The site on this target, a mannose-6-phosphate isomerase type II C-terminal domain-containing protein, mixes hydrophobic side chains with charged ones, mostly basic, across strands and loops. A helical minibinder has to cover the greasy surface while leaving each nearby charge either a partner or access to water.

Target sequence: MKIVKKPWGQETWFAFTKYYVGKILFIKKGHRLSRQFHRVKHETIYTLKGKYIMELRNSKKIMKEGSVIVIPPKKIHRMYAKYGDITLVEASTPQVEDVVRLEDDYGRNK

Starting binder: GNMTKDELFEQFKKDIRQANKAYAKKYKEEVKKKGGKPLSPKELKKLQKEQYEAYDVLVDQYKEEMKEAEKANQ

Backbone model:
């Protein structure tokens, strides 16, 4: 398994193939991921532990343990660990570099 | 939250500027992968298509937000 450190926590890549990618995301309380979209990457995010806000441009959804959300290509989204540390499971298509960051608290969109 | 029409337009302009920056960064990354060599016309056309797709995403999202803002004012 591959561990990738992030400014908001870490990713553990438990699957990485030309067909699909599987990740566990650990996100520390108070951190926001980028507001972003993907050109072709299709992903599903399962909330394994904790509660967070999925920010969609016109709405915000509270995601709790057991929640599932599909992020299709070209959908602007941001995840915000407002209430505590969270653990998410991500299953996606293999385009791991496919991201357009519109806002990023850590300067990665500069 | 519920943004005003003016706030939605300002956010849209910011998003366009960020998409332009993302394209410029992607161009530099692709040149670096080639050891600094210029991109071919085919490679340039591919990146330009990706940039236009990003603009389409932003325009479509902005149009939907404006429709919702007009409904909220009725």
């Amino acid at each position: 398994m591959k561990i990738v450190k992030k400014p908001w926590g870490q990713e553990t890549w438990f699957a990485f193939t030309k067909y699909y990618v599987g990740k566990i995301l650990f996100i520390k309380k108070g951190h926001r991921l980028s507001r972003q979209f993907h050109r072709v990457k299709h992903e599903t995010i399962y909330t394994l532990k904790g509660k967070y806000i999925m920010e969609l441009r016109n709405s915000k959804k509270i995601m709790k343990e057991g929640s599932v959300i599909v992020i299709p290509p070209k959908k602007i989204h941001r995840m915000y660990a407002k209430y505590g540390d969270i653990t998410l499971v991500e299953a996606s298509t293999p385009q791991v570099e496919d991201v357009v960051r519109l806002e990023d608290d850590y300067g990665r969109n500069k | 939250g519920n943004m005003t029409k003016d706030e939605l337009f300002e956010q849209f302009k910011k998003d366009i500027r960020q998409a332009n920056k993302a394209y410029a960064k992607k161009y530099k990354e692709e040149v670096k992968k080639k050891g600094g060599k210029p991109l071919s016309p085919k490679e340039l056309k591919k990146l330009q298509k990706e940039q236009y797709e990003a603009y389409d995403v932003l325009v479509d999202q902005y149009k939907e937000e404006m429709k919702e803002a007009e409904k909220a004012n009725q």

All structures and binding outcomes here are computed, and none is measured. Each mutant carries swaps in the binder and is compared with the reference, the best design so far.

## Mutant 1: positions 18 and 53

Computed for Q to E at position 18 with E to Q at position 53: weaker binding. In the reference, binder Q18 on helix 1 rests on target L102, and binder E53 on helix 2 forms a salt bridge with target R39. The mutant has no reliable pose, so either the acid beside a leucine or the neutralized bridge could be responsible.

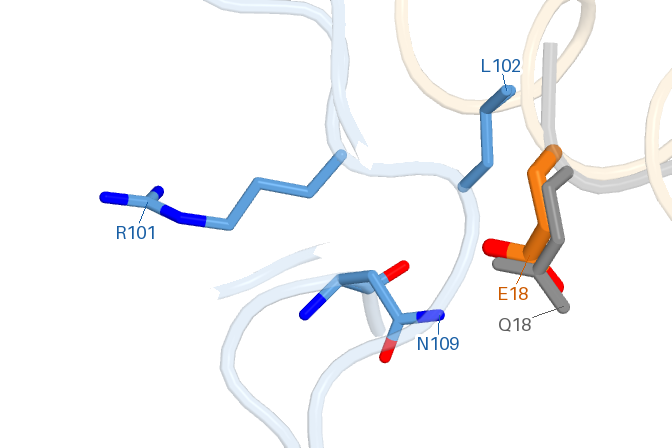
Q to E at position 18 near target R101, L102 and N109, with the old side chain gray, the new one orange and target residues blue. In every panel, a dashed line is a polar contact in that particular model; a bond that most other predictions lack is treated as absent in the text.

## Mutant 2: positions 50 and 53

Predicted affinity for E to Y at position 50 with E to W at position 53 is compromised. Both glutamates pair with target R39 in the reference. Aromatic rings can stack on arginine, but no convincing complex emerges, suggesting that they replace the charges poorly here.

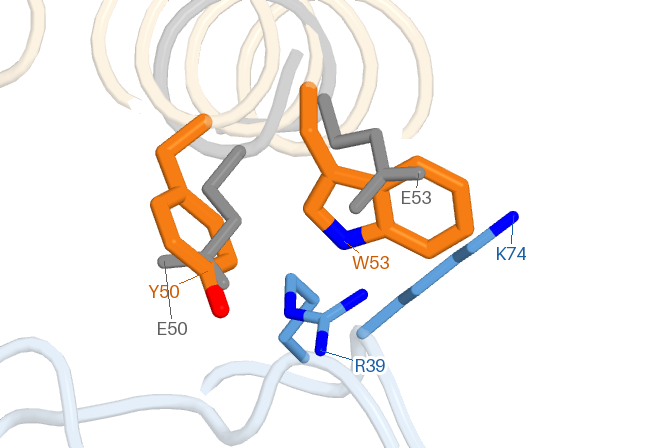
E to Y at position 50 and E to W at position 53, beside target R39 and K74.

## Mutant 3: positions 50 and 53

For E to D at both positions 50 and 53, the modelled binding verdict is steady. Binder D50 still touches target R39, D53 has no lasting contact, and both salt bridges go. Negative charge nearby may therefore be enough. The reference stays.

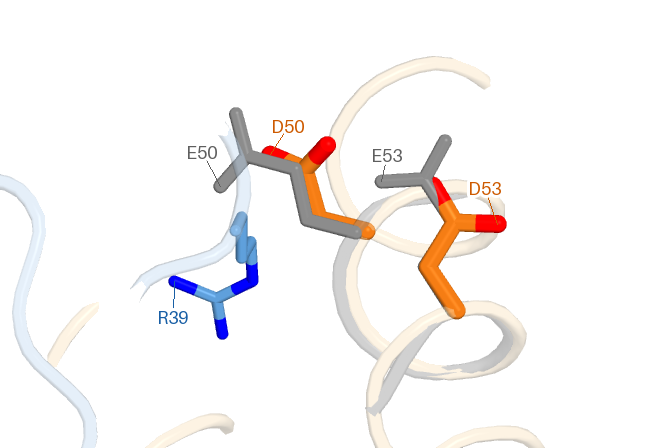
E to D at positions 50 and 53, beside target R39.

## Mutant 4: position 58

The predicted outcome of L to K at position 58 is a large loss of binding. Binder L58, on helix 2, lies against target L102. The mutant cannot be placed with confidence, plausibly because lysine brings a charge into a hydrophobic contact.

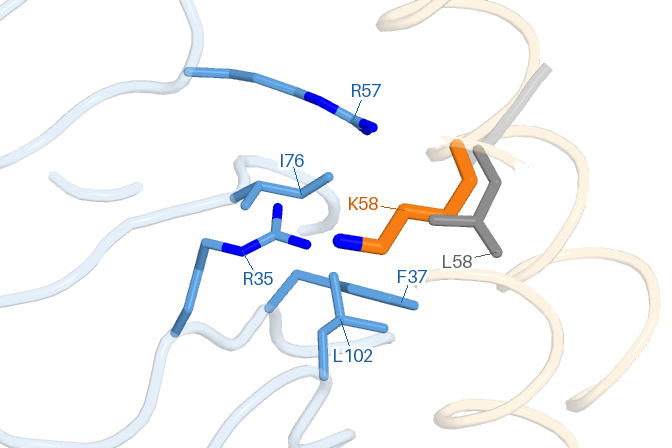
L to K at position 58, overlaid on the reference pose near target F37, I76 and L102.

## Mutant 5: positions 11 and 53

The mutant with Q to H at position 11 and E to W at position 53 shows poorer predicted binding. The swaps replace a hydrogen-bond partner of target E103 and a salt-bridge partner of target R39. The pose is uncertain and either could matter, though every mutant so far lacking an acid at binder position 53 has fared worse.

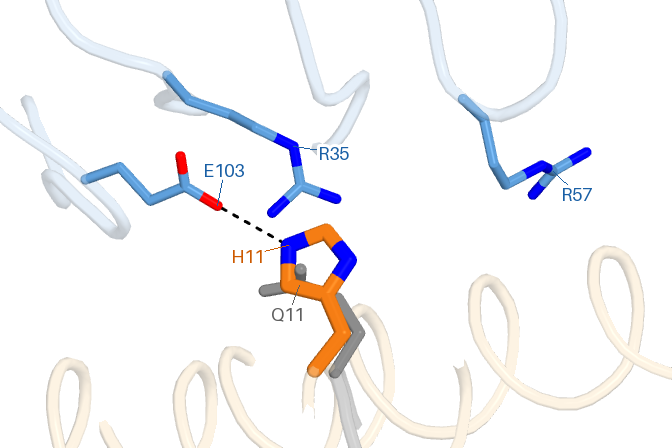
Q to H at position 11, near target R35, R57 and E103.

## Mutant 6: positions 18 and 54

Computed for Q to N at position 18 with A to V at position 54: essentially unaltered binding. Binder N18 adds a hydrogen bond to the backbone of target L102, and binder V54 reaches target V100 as well as F37. Binder D15 loses its contact with target L102, perhaps offsetting these additions. Neither swap is kept.

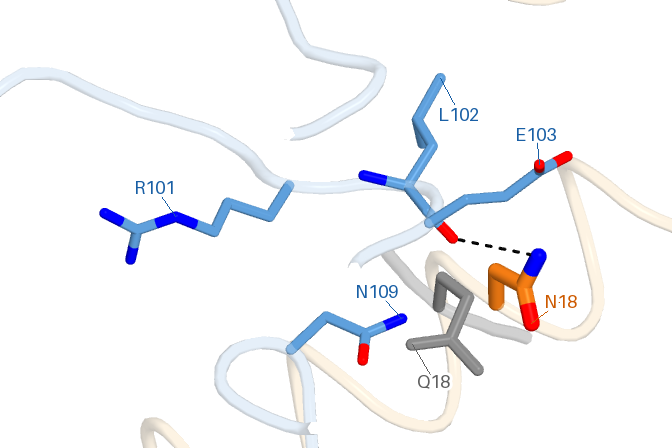
Q to N at position 18, near target R101, L102, E103 and N109.

## Mutant 7: positions 58 and 68

Expected affinity for L to F at position 58 with E to Y at position 68 is severely compromised. No dependable pose results. Binder E68 only grazes target N58, so I suspect the ring at 58 fits badly against target L102, although the swaps are not separated.

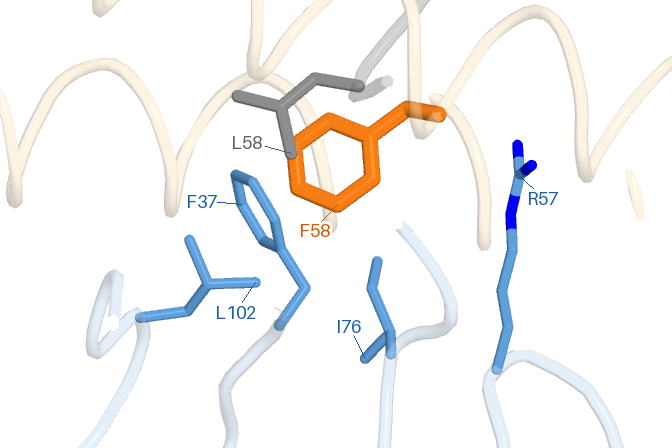
L to F at position 58, among target F37, R57, I76 and L102.

## Mutant 8: position 57

With V to D at position 57, modelled binding worsens. Binder V57 nestles against target F37, K74 and I76. The mutant's placement is unresolved, but burying a carboxylate there probably costs more than the lysine could repay.

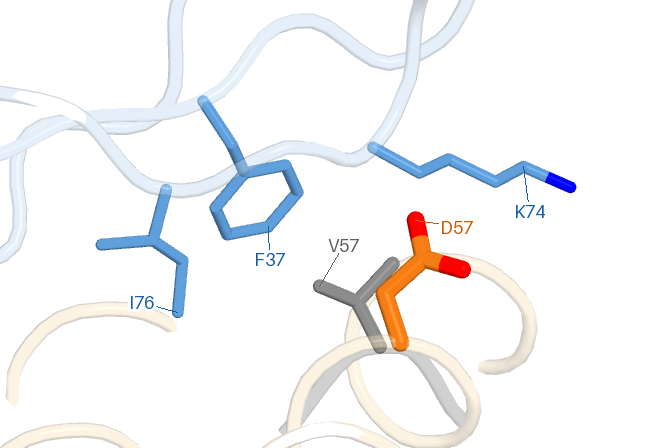
V to D at position 57, overlaid on the reference pose by target F37, K74 and I76.

## Mutant 9: positions 15 and 61

The predicted outcome of D to Y at position 15 with Q to W at position 61 is a gain in binding. Binder D15 bridges to target R35 but sits near the like charge of target E103; tyrosine instead hydrogen-bonds to E103, while binder Q11 loses that bond. Binder W61 meets target R57 and I76 as glutamine does, with a broader face. Either swap may help, and both enter the reference.

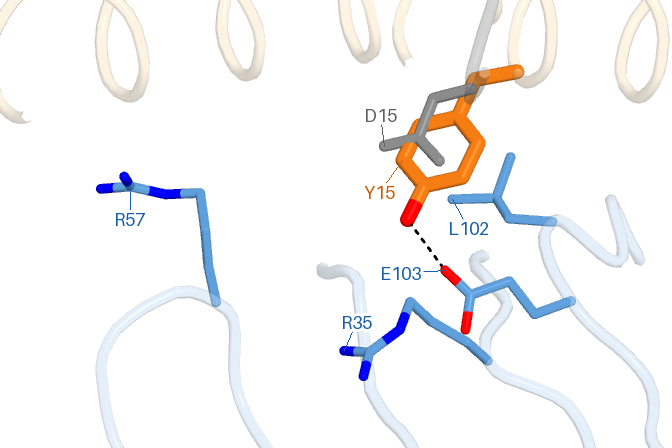
D to Y at position 15, near target R35, R57, L102 and E103.

## Mutant 10: position 22

The mutant with A to N at position 22 shows better predicted binding. On helix 1, alanine simply touches target V100, whereas asparagine hydrogen-bonds to the backbone of target R101. Other contacts shift: binder K25 and E65 gain bonds to the target backbone, and binder A54 leaves target F37. The amide may help fix the helix against the strand, and it is carried forward.

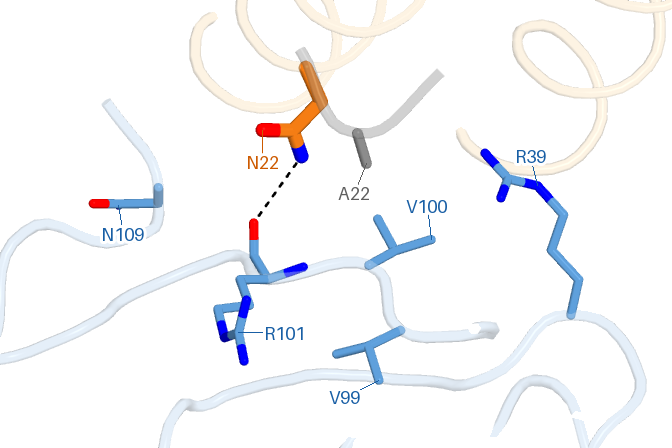
A to N at position 22, near target V99, V100 and R101.

## Mutant 11: positions 15 and 18

Computed for Y to L at position 15 with Q to L at position 18: much weaker binding. In the current reference, binder Y15 hydrogen-bonds to target R35 and E103, and binder Q18 to target N109. Leucine side chains can make none of these bonds, which may explain why no credible pose appears.

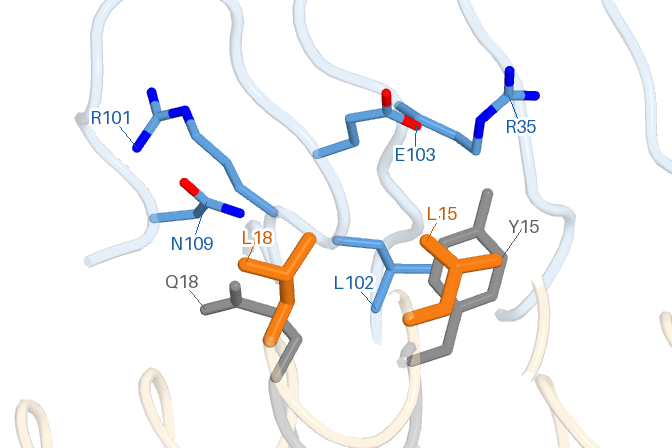
Y to L at position 15 and Q to L at position 18, near target R35, L102, E103 and N109.

## Mutant 12: position 61

Predicted affinity for W to Q at position 61 is compromised. Glutamine still touches target R57 and I76, but binder Q11, Y15 and Q18 each lose a hydrogen bond. This lone reversion shows that the tryptophan contributes, perhaps by covering more surface and steadying the pose. It stays.

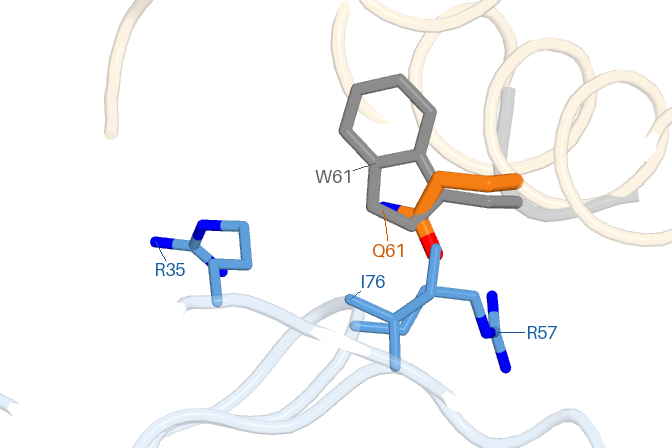
W to Q at position 61, near target R35, R57 and I76.

## Mutant 13: positions 15 and 18

For Y to D at position 15 with Q to G at position 18, the modelled binding verdict is greatly improved. Binder D15 recovers its salt bridge to target R35, still close to target E103, while binder G18 merely brushes target R101, L102 and N109. Binder M3, Q11 and K14 gain packing against target N58, R35 and E103, respectively. Glycine usually destabilizes a helix, but here it may let helix 1 settle closer. The swaps are not isolated, and both pass into the reference.

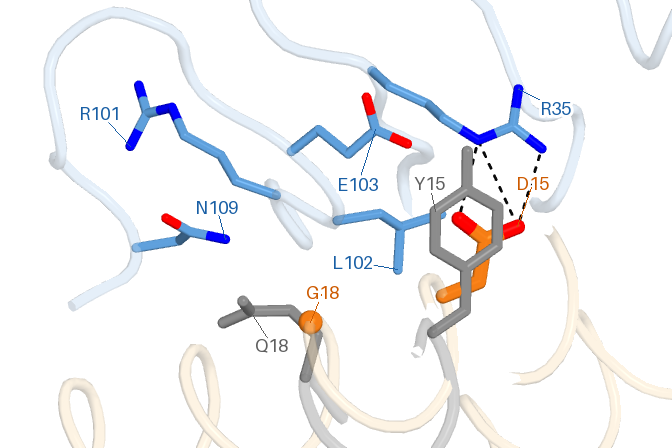
Y to D at position 15 and Q to G at position 18, near target R35, L102, E103 and N109.

## Mutant 14: positions 19 and 57

The expected outcome of A to E at position 19 with V to F at position 57 is a large loss of binding. In the reference, binder A19 skims target L102 and binder V57 contacts target F37 and K74. The mutant docks differently, with its E19 just reaching target F14 and its F57 on target T44, Y46, V89 and A91. One or both larger side chains probably cannot fit the original arrangement.

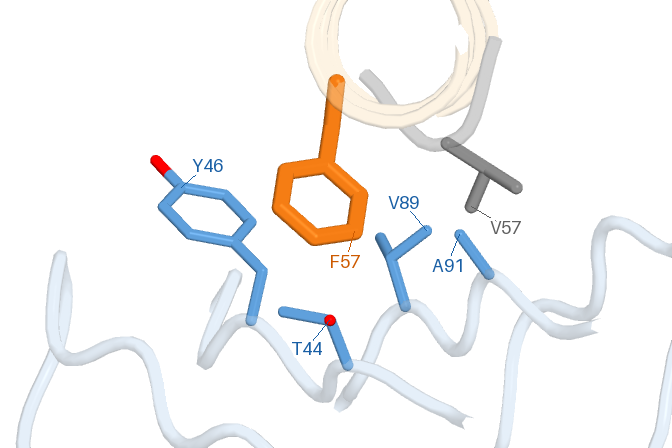
V to F at position 57, with the old binder overlaid on the new pose near target T44, Y46, V89 and A91.

## Mutant 15: positions 15 and 18

The mutant with D to E at position 15 and G to F at position 18 shows far poorer predicted binding. With no trustworthy pose, I can only infer that the ring crowds target L102 and its neighbours, or that the longer acid pairs less well with target R35.

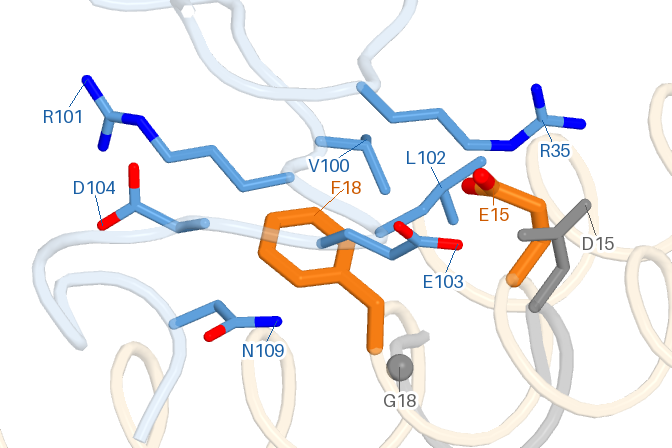
D to E at position 15 and G to F at position 18, overlaid on the reference pose near target R35, R101, L102 and E103.

## Mutant 16: positions 14 and 15

Computed for K to F at position 14 with D to E at position 15: much weaker binding. Binder K14 forms a salt bridge with target E103. Removing it while lengthening the adjacent acid could leave repulsion from E103 uncompensated, though the pose is too uncertain to tell.

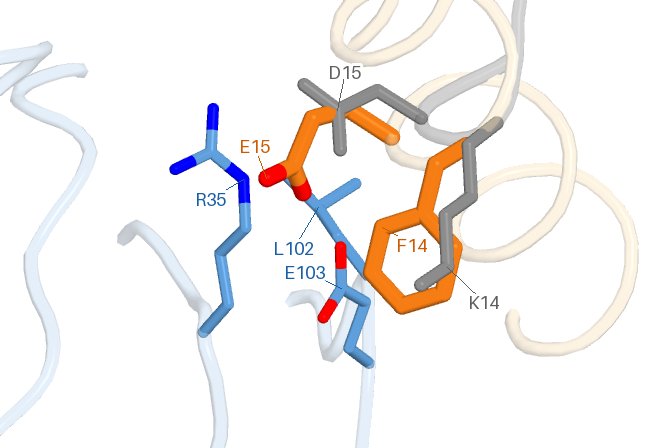
K to F at position 14 and D to E at position 15, overlaid on the reference pose near target R35, L102 and E103.

## What the target asks of a binder

The best design is mutant 13, predicted to bind far better than the start, from which it differs by G18, N22 and W61.

Final binder: GNMTKDELFEQFKKDIRGANKNYAKKYKEEVKKKGGKPLSPKELKKLQKEQYEAYDVLVDWYKEEMKEAEKANQ

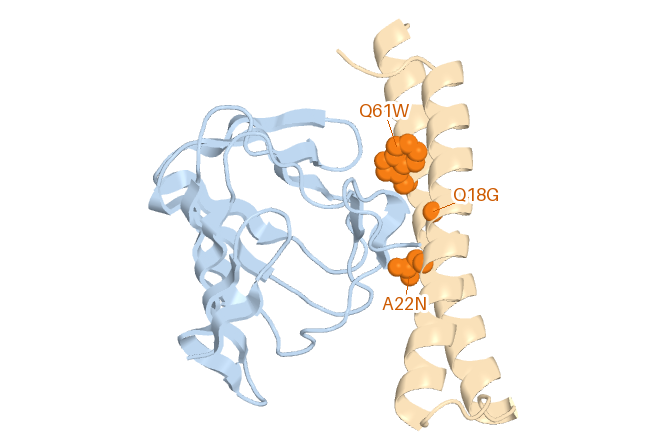
The final complex, with the target pale blue, the binder pale orange and side chains that differ from the start as orange spheres.

On binder helix 1, the predictions favor aspartate at 15 facing target R35, combined with glycine at 18, and asparagine at 22 bonding to the backbone of target R101. Binder Q11 and K14 supply polar partners for target E103. On helix 2, they favor valine at 57 and leucine at 58 over target F37 and L102, tryptophan at 61 against target R57 and I76, and acids of either length at 50 and 53 near target R39.

They argue against aspartate at binder position 57 and lysine at 58, both charges in hydrophobic contacts. Less firmly, because the swaps come in pairs, they disfavor phenylalanine at 14, 18, 57 or 58, leucines at 15 and 18, glutamate at 15 or 19, and loss of the negative charge at 53.